# Designing a minibinder for the ribonuclease P protein

A phenylalanine sits on a strand of the bacterial ribonuclease P protein component, offering both an aromatic ring and a backbone available for pairing, beside a helix rich in arginine. This protein is the target, and the binder is a 70-residue miniprotein. All structures and binding effects described here are predicted by computation, not measured in a laboratory.

Target sequence: MRRQLRLRRRTDFDAVFQRGKLLSNRMLVLRSLPNQLPHNRYGFTTSKRLGNAVVRNRVRRRLREGIRSLQARPGWDVVVSARIAAAQADFHQLKTAVANLFARAGILAKDPDASGGEKLP

Starting binder: SEKAFKEAAIAQSRDFDDDLGRLLKVRATREGDEIVVEMVFIKKSNGREQDITIVFDLDGNVKLLGESEH

Modelled complex:
């Protein structure tokens, strides 16, 4: 058991809300904060305005899957908050929106083919 | 009730991540107008531990779901 790498409590996510760098696009708000751990921690927020429980659950699952499809650098605490447009988006749109914010936050690992890669500021 | 929030959190976690296997620990605490449920699962795919935290409002809505990568 690796207790030093276990999920931090509510207060760790509070630090991201209070001190994290905020970026947004039409679908999402991202807050990110370096954590000095060998791994990433993710938070997902959804408000009741997003829809019913089924809609909110679907959005969270899709955001998680979108993040899992990225090559994020370790050492980041990240909270992703869904805006109303996220409930209307298909998975490809959500994945693109997540990638946009991760790239702008400097969280993505470099593309191995750097001549063809692009970072989104 | 504490028991109801724990059961909801477990269900929400399994809906969130279908790789969650056996539940090792669950702890619920009230923090002001929120209920915080912390859980540890064993992942089906690799047998490693996965931490999940869910924060509910008092009406049972999920405000935050947190997970630790690997």
């Amino acid at each position: 058991m690796r207790r030093q790498l276990r999920l931090r409590r509510r207060t760790d996510f509070d630090a991201v809300f209070q001190r994290g760098k905020l970026l947004s696009n039409r679908m999402l708000v991202l807050r990110s904060l370096p954590n000095q751990l060998p791994h990433n921690r993710y938070g997902f927020t959804t408000s009741k305005r997003l829809g019913n429980a089924v809609v909110r659950n679907r959005v969270r699952r899709r955001l998680r899957e979108g993040i899992r499809s990225l090559q994020a650098r370790p050492g980041w605490d990240v909270v992703v908050s869904a805006r109303i447009a996220a409930a209307q988006a298909d998975f490809h749109q959500l994945k693109t929106a997540v990638a946009n914010l991760f790239a702008r936050a400097g969280i993505l690992a470099k593309d191995p083919d750097a001549s063809g890669g692009e970072k989104l500021p | 009730s504490e028991k109801a929030f724990k059961e909801a959190a477990i269900a929400q976690s399994r809906d969130f991540d279908d790789d969650l296997g056996r539940l090792l620990k669950v702890r619920a605490t009230r923090e002001g107008d929120e209920i915080v449920v912390e859980m540890v699962f064993i992942k089906k795919s690799n047998g490693r531990e996965q931490d999940i935290t869910i924060v509910f409002d008092l009406d049972g809505n999920v405000k935050l779901l947190g997970e630790s990568e690997h």

At the start, the binder's fourth strand pairs its backbone with target N40, Y42 and that phenylalanine, F44, while its first helix meets target R60, R61 and R64. Each candidate is made from the baseline, the best design so far, and compared with it.

## 1. K63D

Problem: A colleague expects K63D to bind more poorly than the baseline. Do the predictions agree?

Solution: Yes, predicted binding is far weaker. On the binder's fourth strand, K63 only grazes target F44, T45 and T46. D63 forms salt bridges with target R6, R60 and R64, but the binder sits differently, so these bridges may come at the expense of the original fit. The edit is dropped.

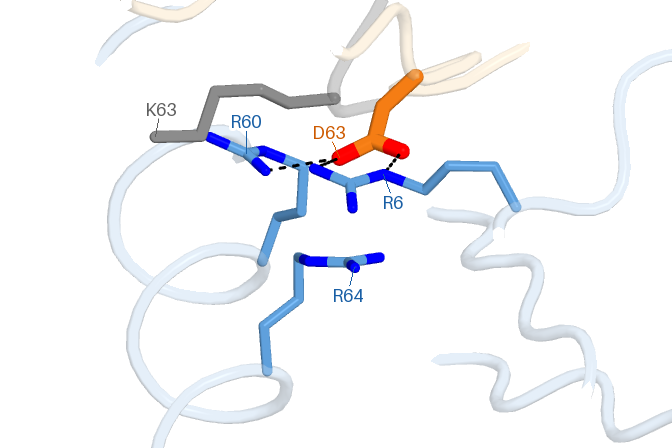
K63D near target R6, R60 and R64, with the old binder laid onto the new pose, the old side chain gray, the new one orange and target residues blue. In every panel, a dashed line is a polar contact in that particular model; the discussion ignores those that don't recur across predictions.

## 2. E38D+D51P

Problem: Is binding impaired by E38D+D51P?

Solution: Yes, it is predicted to be badly impaired. Binder E38, on the second strand, forms a salt bridge with target R9, while D51, on the third, has no lasting target contact. The candidate cannot be placed reliably. A shorter acid may miss R9, or proline may disrupt the strand. Neither edit is kept.

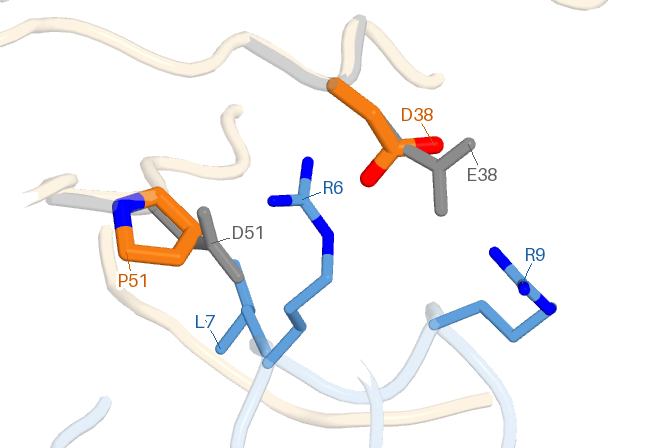
E38D+D51P laid onto the earlier pose, with target R6, L7 and R9.

## 3. F16K+L65P

Problem: What consequence does F16K+L65P have for binding?

Solution: Modelled binding becomes much weaker, with no dependable pose. The binder's helical F16 rests against target F44, R60 and R64, and its L65 pairs backbones with target F44. Lysine brings positive charge toward arginines and proline removes a backbone hydrogen-bond donor, so either could be responsible. The baseline stands.

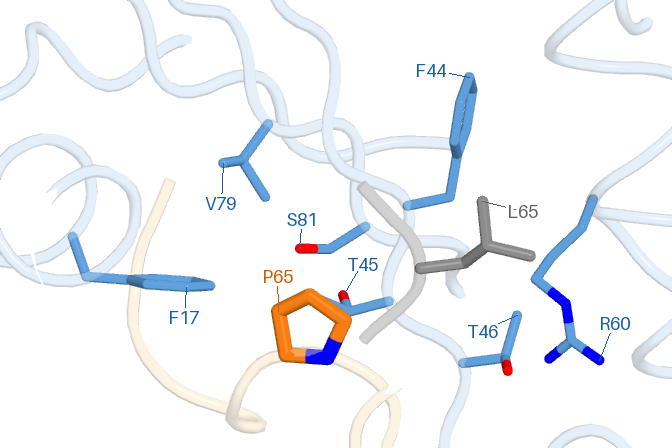
L65P laid onto the earlier pose, with target residues including F44, T45 and R60.

## 4. G66M+E67I

Problem: Would G66M+E67I bind less well than the baseline?

Solution: No, it is predicted to bind better. On the binder's fourth strand, G66 hardly reaches the target, whereas M66 lies against target R9 and F13. Binder I67 keeps the backbone bond to target Y42 and exchanges a salt bridge with R64 for packing against Y42, F44 and R64. Binder E69 takes over that bridge, although D17 loses its packing there. Added nonpolar contact probably helps, and both edits enter the baseline.

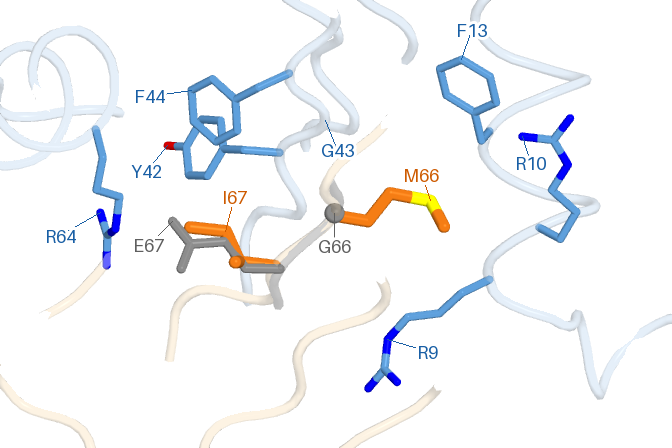
G66M+E67I with target R9, F13, Y42, F44 and R64.

## 5. L65W

Problem: Will L65W let the binder engage the target more strongly?

Solution: No, far less strongly in the prediction. Binder L65 bonds to the backbone of target F44 and leans on R60. With tryptophan, no reliable pose emerges, perhaps because the large ring crowds the paired strands. Leucine stays.

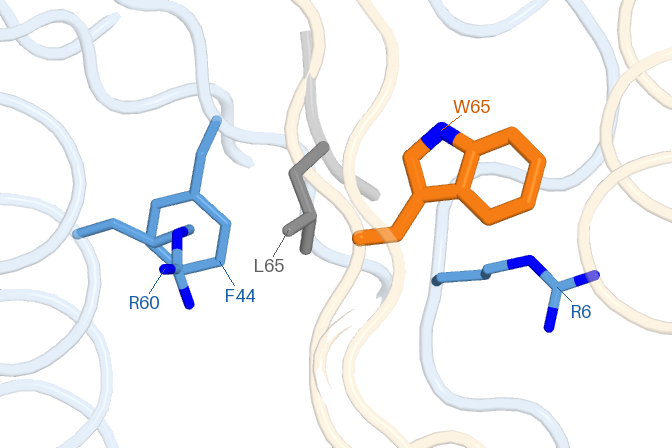
L65W with target R6, F44 and R60.

## 6. N61E+L64M

Problem: Is binding better after N61E+L64M, or not?

Solution: Predicted binding is better. In a binder loop, E61 turns a hydrogen bond with target R56 into a salt bridge and still touches K48. On the fourth strand, M64 retains leucine's contacts with target F13 and G43 and adds T45 and V79, although binder M66 loses target R9. Charge pairing and methionine's flexible reach may both contribute. Both edits are carried forward.

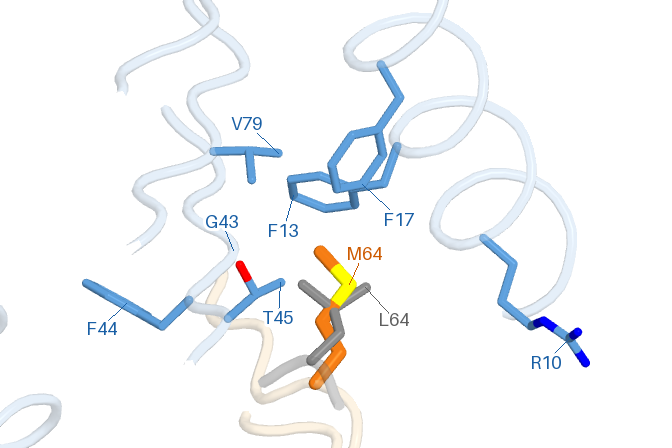
L64M with target F13, F17, G43, T45 and V79.

## 7. D17L+H70D

Problem: Is it true, as a colleague suspects, that D17L+H70D binds more poorly?

Solution: Yes, computed binding is much poorer. Both positions lie in binder loops. L17 touches target R64 but gives up aspartate's salt bridges to R64 and R68, while D70 loses histidine's contact with target H39. The pose shifts, and binder M64 and I67 shed some packing, suggesting that loop changes can unsettle the strand. Both edits are discarded.

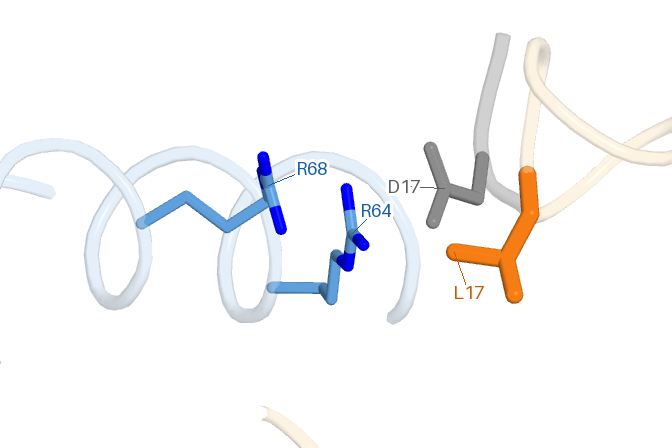
D17L with target R64 and R68.

## 8. L65R

Problem: Does L65R impair binding?

Solution: Yes, severely, according to the prediction. Binder R65 keeps the backbone bond to target F44 and gains a hydrogen bond to the backbone of L7. In a different pose, however, it leaves target R60 and lies near R6 and R8, where like charges probably repel. The baseline is unchanged.

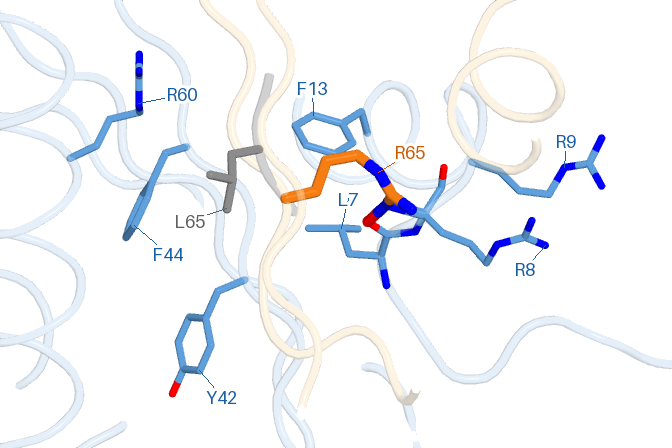
L65R with target L7, R8, F44 and R60.

## 9. L65I

Problem: What does L65I do to binding?

Solution: Predicted binding becomes stronger. Like leucine, binder I65 pairs with target F44 and rests on R60, so the contacts do not explain the gain. Isoleucine branches close to the backbone and generally favors strands, which may steady this one. The edit joins the baseline.

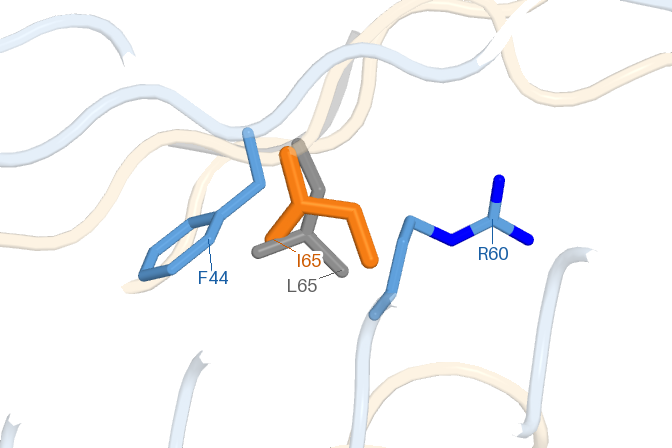
L65I with target F44 and R60.

## 10. E34D+I65K

Problem: Would E34D+I65K bind less well than the baseline?

Solution: Yes, it is expected to bind far less well. On the binder's second strand, D34 preserves the salt bridge to target R10. Binder K65 retains the backbone pairing but puts a positive charge beside target R60. Repulsion is the likelier cause, though the edits are not tested separately. Neither is adopted.

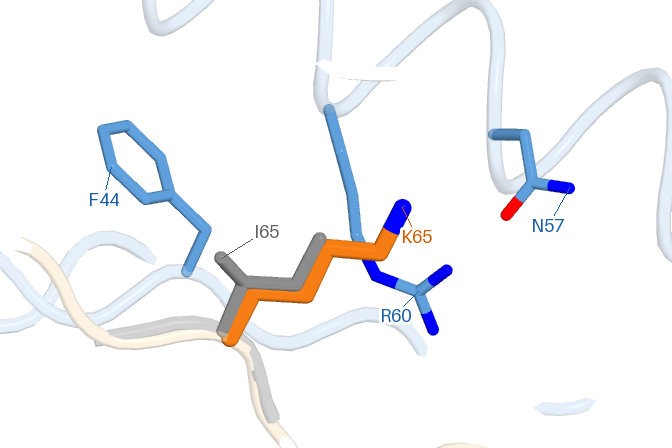
I65K with target F44, N57 and R60.

## 11. E31D+V62E

Problem: Will E31D+V62E give the binder a stronger hold?

Solution: No, the modelled hold is much weaker. In the binder loop, E62 keeps valine's contact with target R60 and adds salt bridges to R56 and R60. On the first strand, shortening binder E31 loses its bridges to target R6 and R10. That loss may outweigh the gain, or position 62 may suit valine better. The baseline stays.

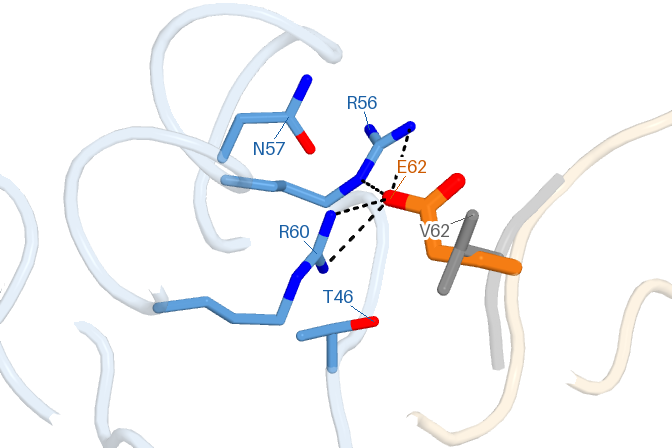
V62E with target T46, R56, N57 and R60.

## 12. F16V+E69L

Problem: Is binding better after F16V+E69L, or not?

Solution: It is not; predicted binding is far worse. Binder V16 touches only target R64, losing the ring's contacts with F44 and R60. Binder L69 keeps the backbone bond to target N40 and packs against Y42 and the target's own I67, but cannot form the salt bridge to R64. New hydrogen bonds from the binder helix to target N57 apparently do not compensate. Both edits are dropped.

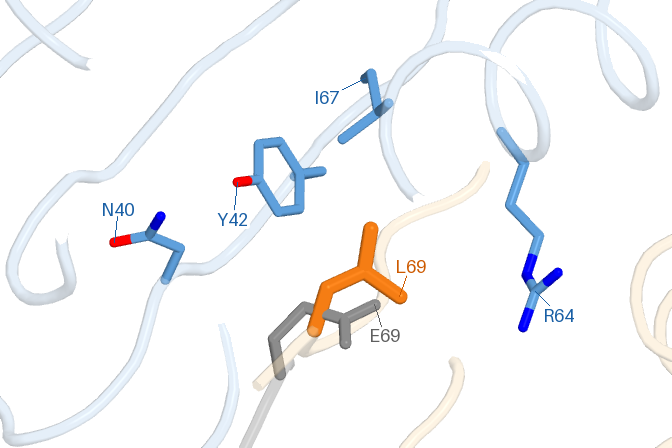
E69L with target N40, Y42, R64 and I67.

## 13. E69P

Problem: A colleague thinks E69P binds more poorly than the baseline. Is that so?

Solution: No, predicted binding is comparable. Binder P69 touches target H39 in place of glutamate's backbone bond to N40, packing against Y42 and salt bridge to R64. This end of the strand seems tolerant, which casts suspicion on F16V in the previous candidate. With no gain, E69 remains.

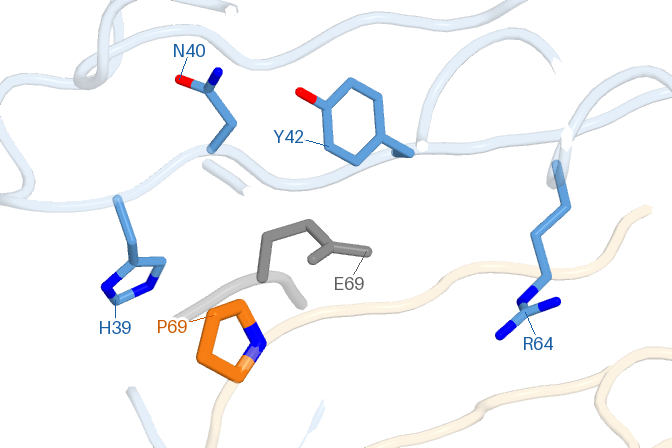
E69P with target H39, N40, Y42 and R64.

## 14. E34L+M66F

Problem: Is binding impaired by E34L+M66F?

Solution: No, it is predicted to be preserved. Binder L34 loses the salt bridge to target R10. Binder F66 keeps target F13 and adds R9 and G43, while nearby M64 loses target F13 and V79. Gains and losses may cancel, and the baseline is retained.

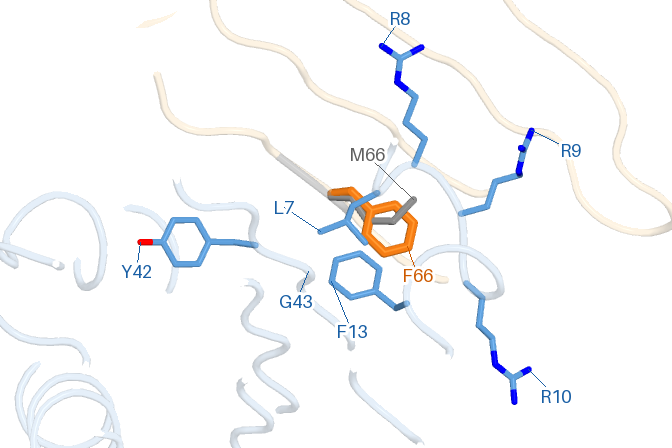
M66F with target R9, F13 and G43 among its neighbors.

## 15. E34D+I67L

Problem: What consequence does E34D+I67L have for binding?

Solution: Essentially none; computed binding is about the same. Binder D34 still bridges to target R10, and L67 reproduces isoleucine's contacts with target Y42, F44 and R64. The tolerance of E34D here further implicates I65K in candidate 10. Neither edit is carried forward.

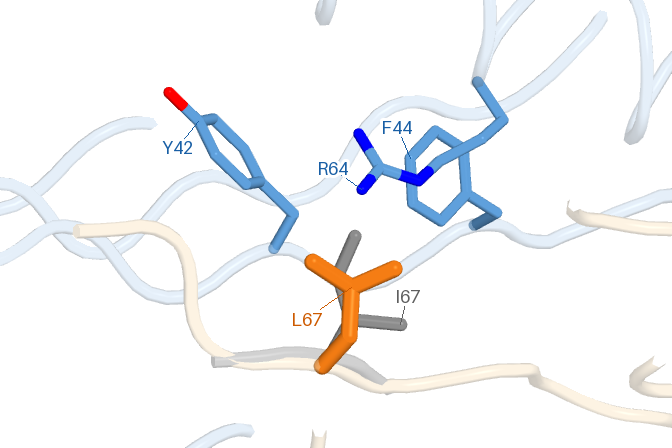
I67L with target Y42, F44 and R64.

## 16. Q12W

Problem: Would Q12W bind less well than the baseline?

Solution: Yes, far less well in the model. On the binder's first helix, Q12 only brushes target N57 and R60, whereas W12 presses against A53 and N57. These added contacts do not explain the decline, though a bulky ring may be awkward here. Glutamine stays.

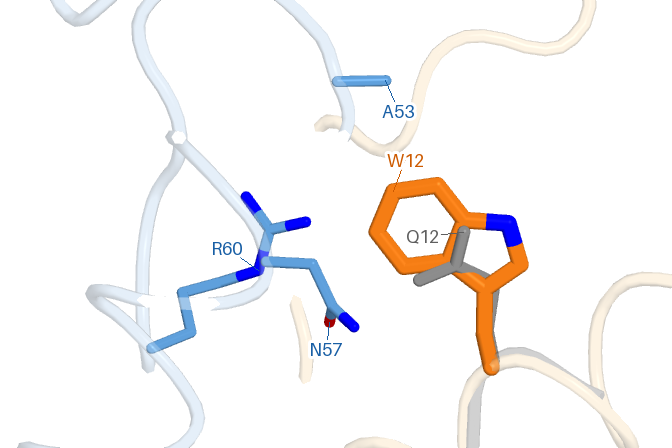
Q12W with target A53, N57 and R60.

## 17. M64Y+I67D

Problem: Will M64Y+I67D let the binder engage more strongly?

Solution: No, predicted engagement is far weaker. Binder Y64 keeps target F17 and T45 but loses F13, G43 and V79. Binder D67 retains its backbone bond while losing the packing against target Y42, F44 and R64. Both edits reduce nonpolar contact, a plausible cause, and neither is kept.

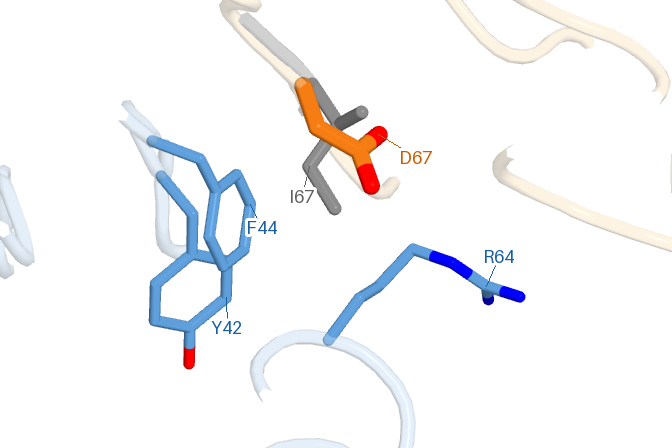
I67D with target Y42, F44 and R64.

## The resulting design

The best design comes from candidate 9 and carries N61E+L64M+L65I+G66M+E67I. It is predicted to bind far better than the starting binder.

Final binder: SEKAFKEAAIAQSRDFDDDLGRLLKVRATREGDEIVVEMVFIKKSNGREQDITIVFDLDGEVKMIMISEH

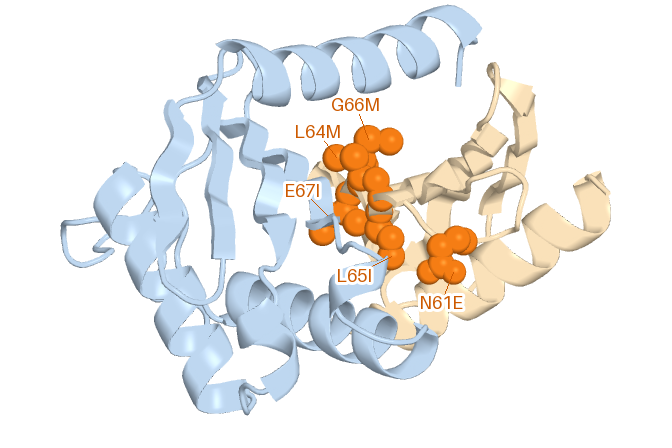
The whole final complex, with the target pale blue, the binder pale orange and side chains that differ from the start as orange spheres.

## What this target wants

The predictions favor a binder strand that pairs with target Y42 and F44 and carries nonpolar side chains at positions 64 to 67. In the best design, binder M64 reaches the patch around target F13, F17 and V79, M66 also meets F13, and I67 covers Y42 and F44. Phenylalanine at 66 and leucine at 67 appear tolerated, each tested alongside another edit. Binder position 65 is more selective: isoleucine is favored over leucine, and every candidate with tryptophan, proline or a positive charge there fares far worse. Position 69 accepts even proline.

Around the strand, the favored design keeps aromatic F16 against target F44, R60 and R64, and meets the target's arginines with acidic D15, D17, E31 and E61. Their individual contributions remain uncertain, since none is edited alone. The predictions argue against tryptophan at binder position 12, aspartate at 63, and gaining salt bridges at the cost of established contacts or the pose.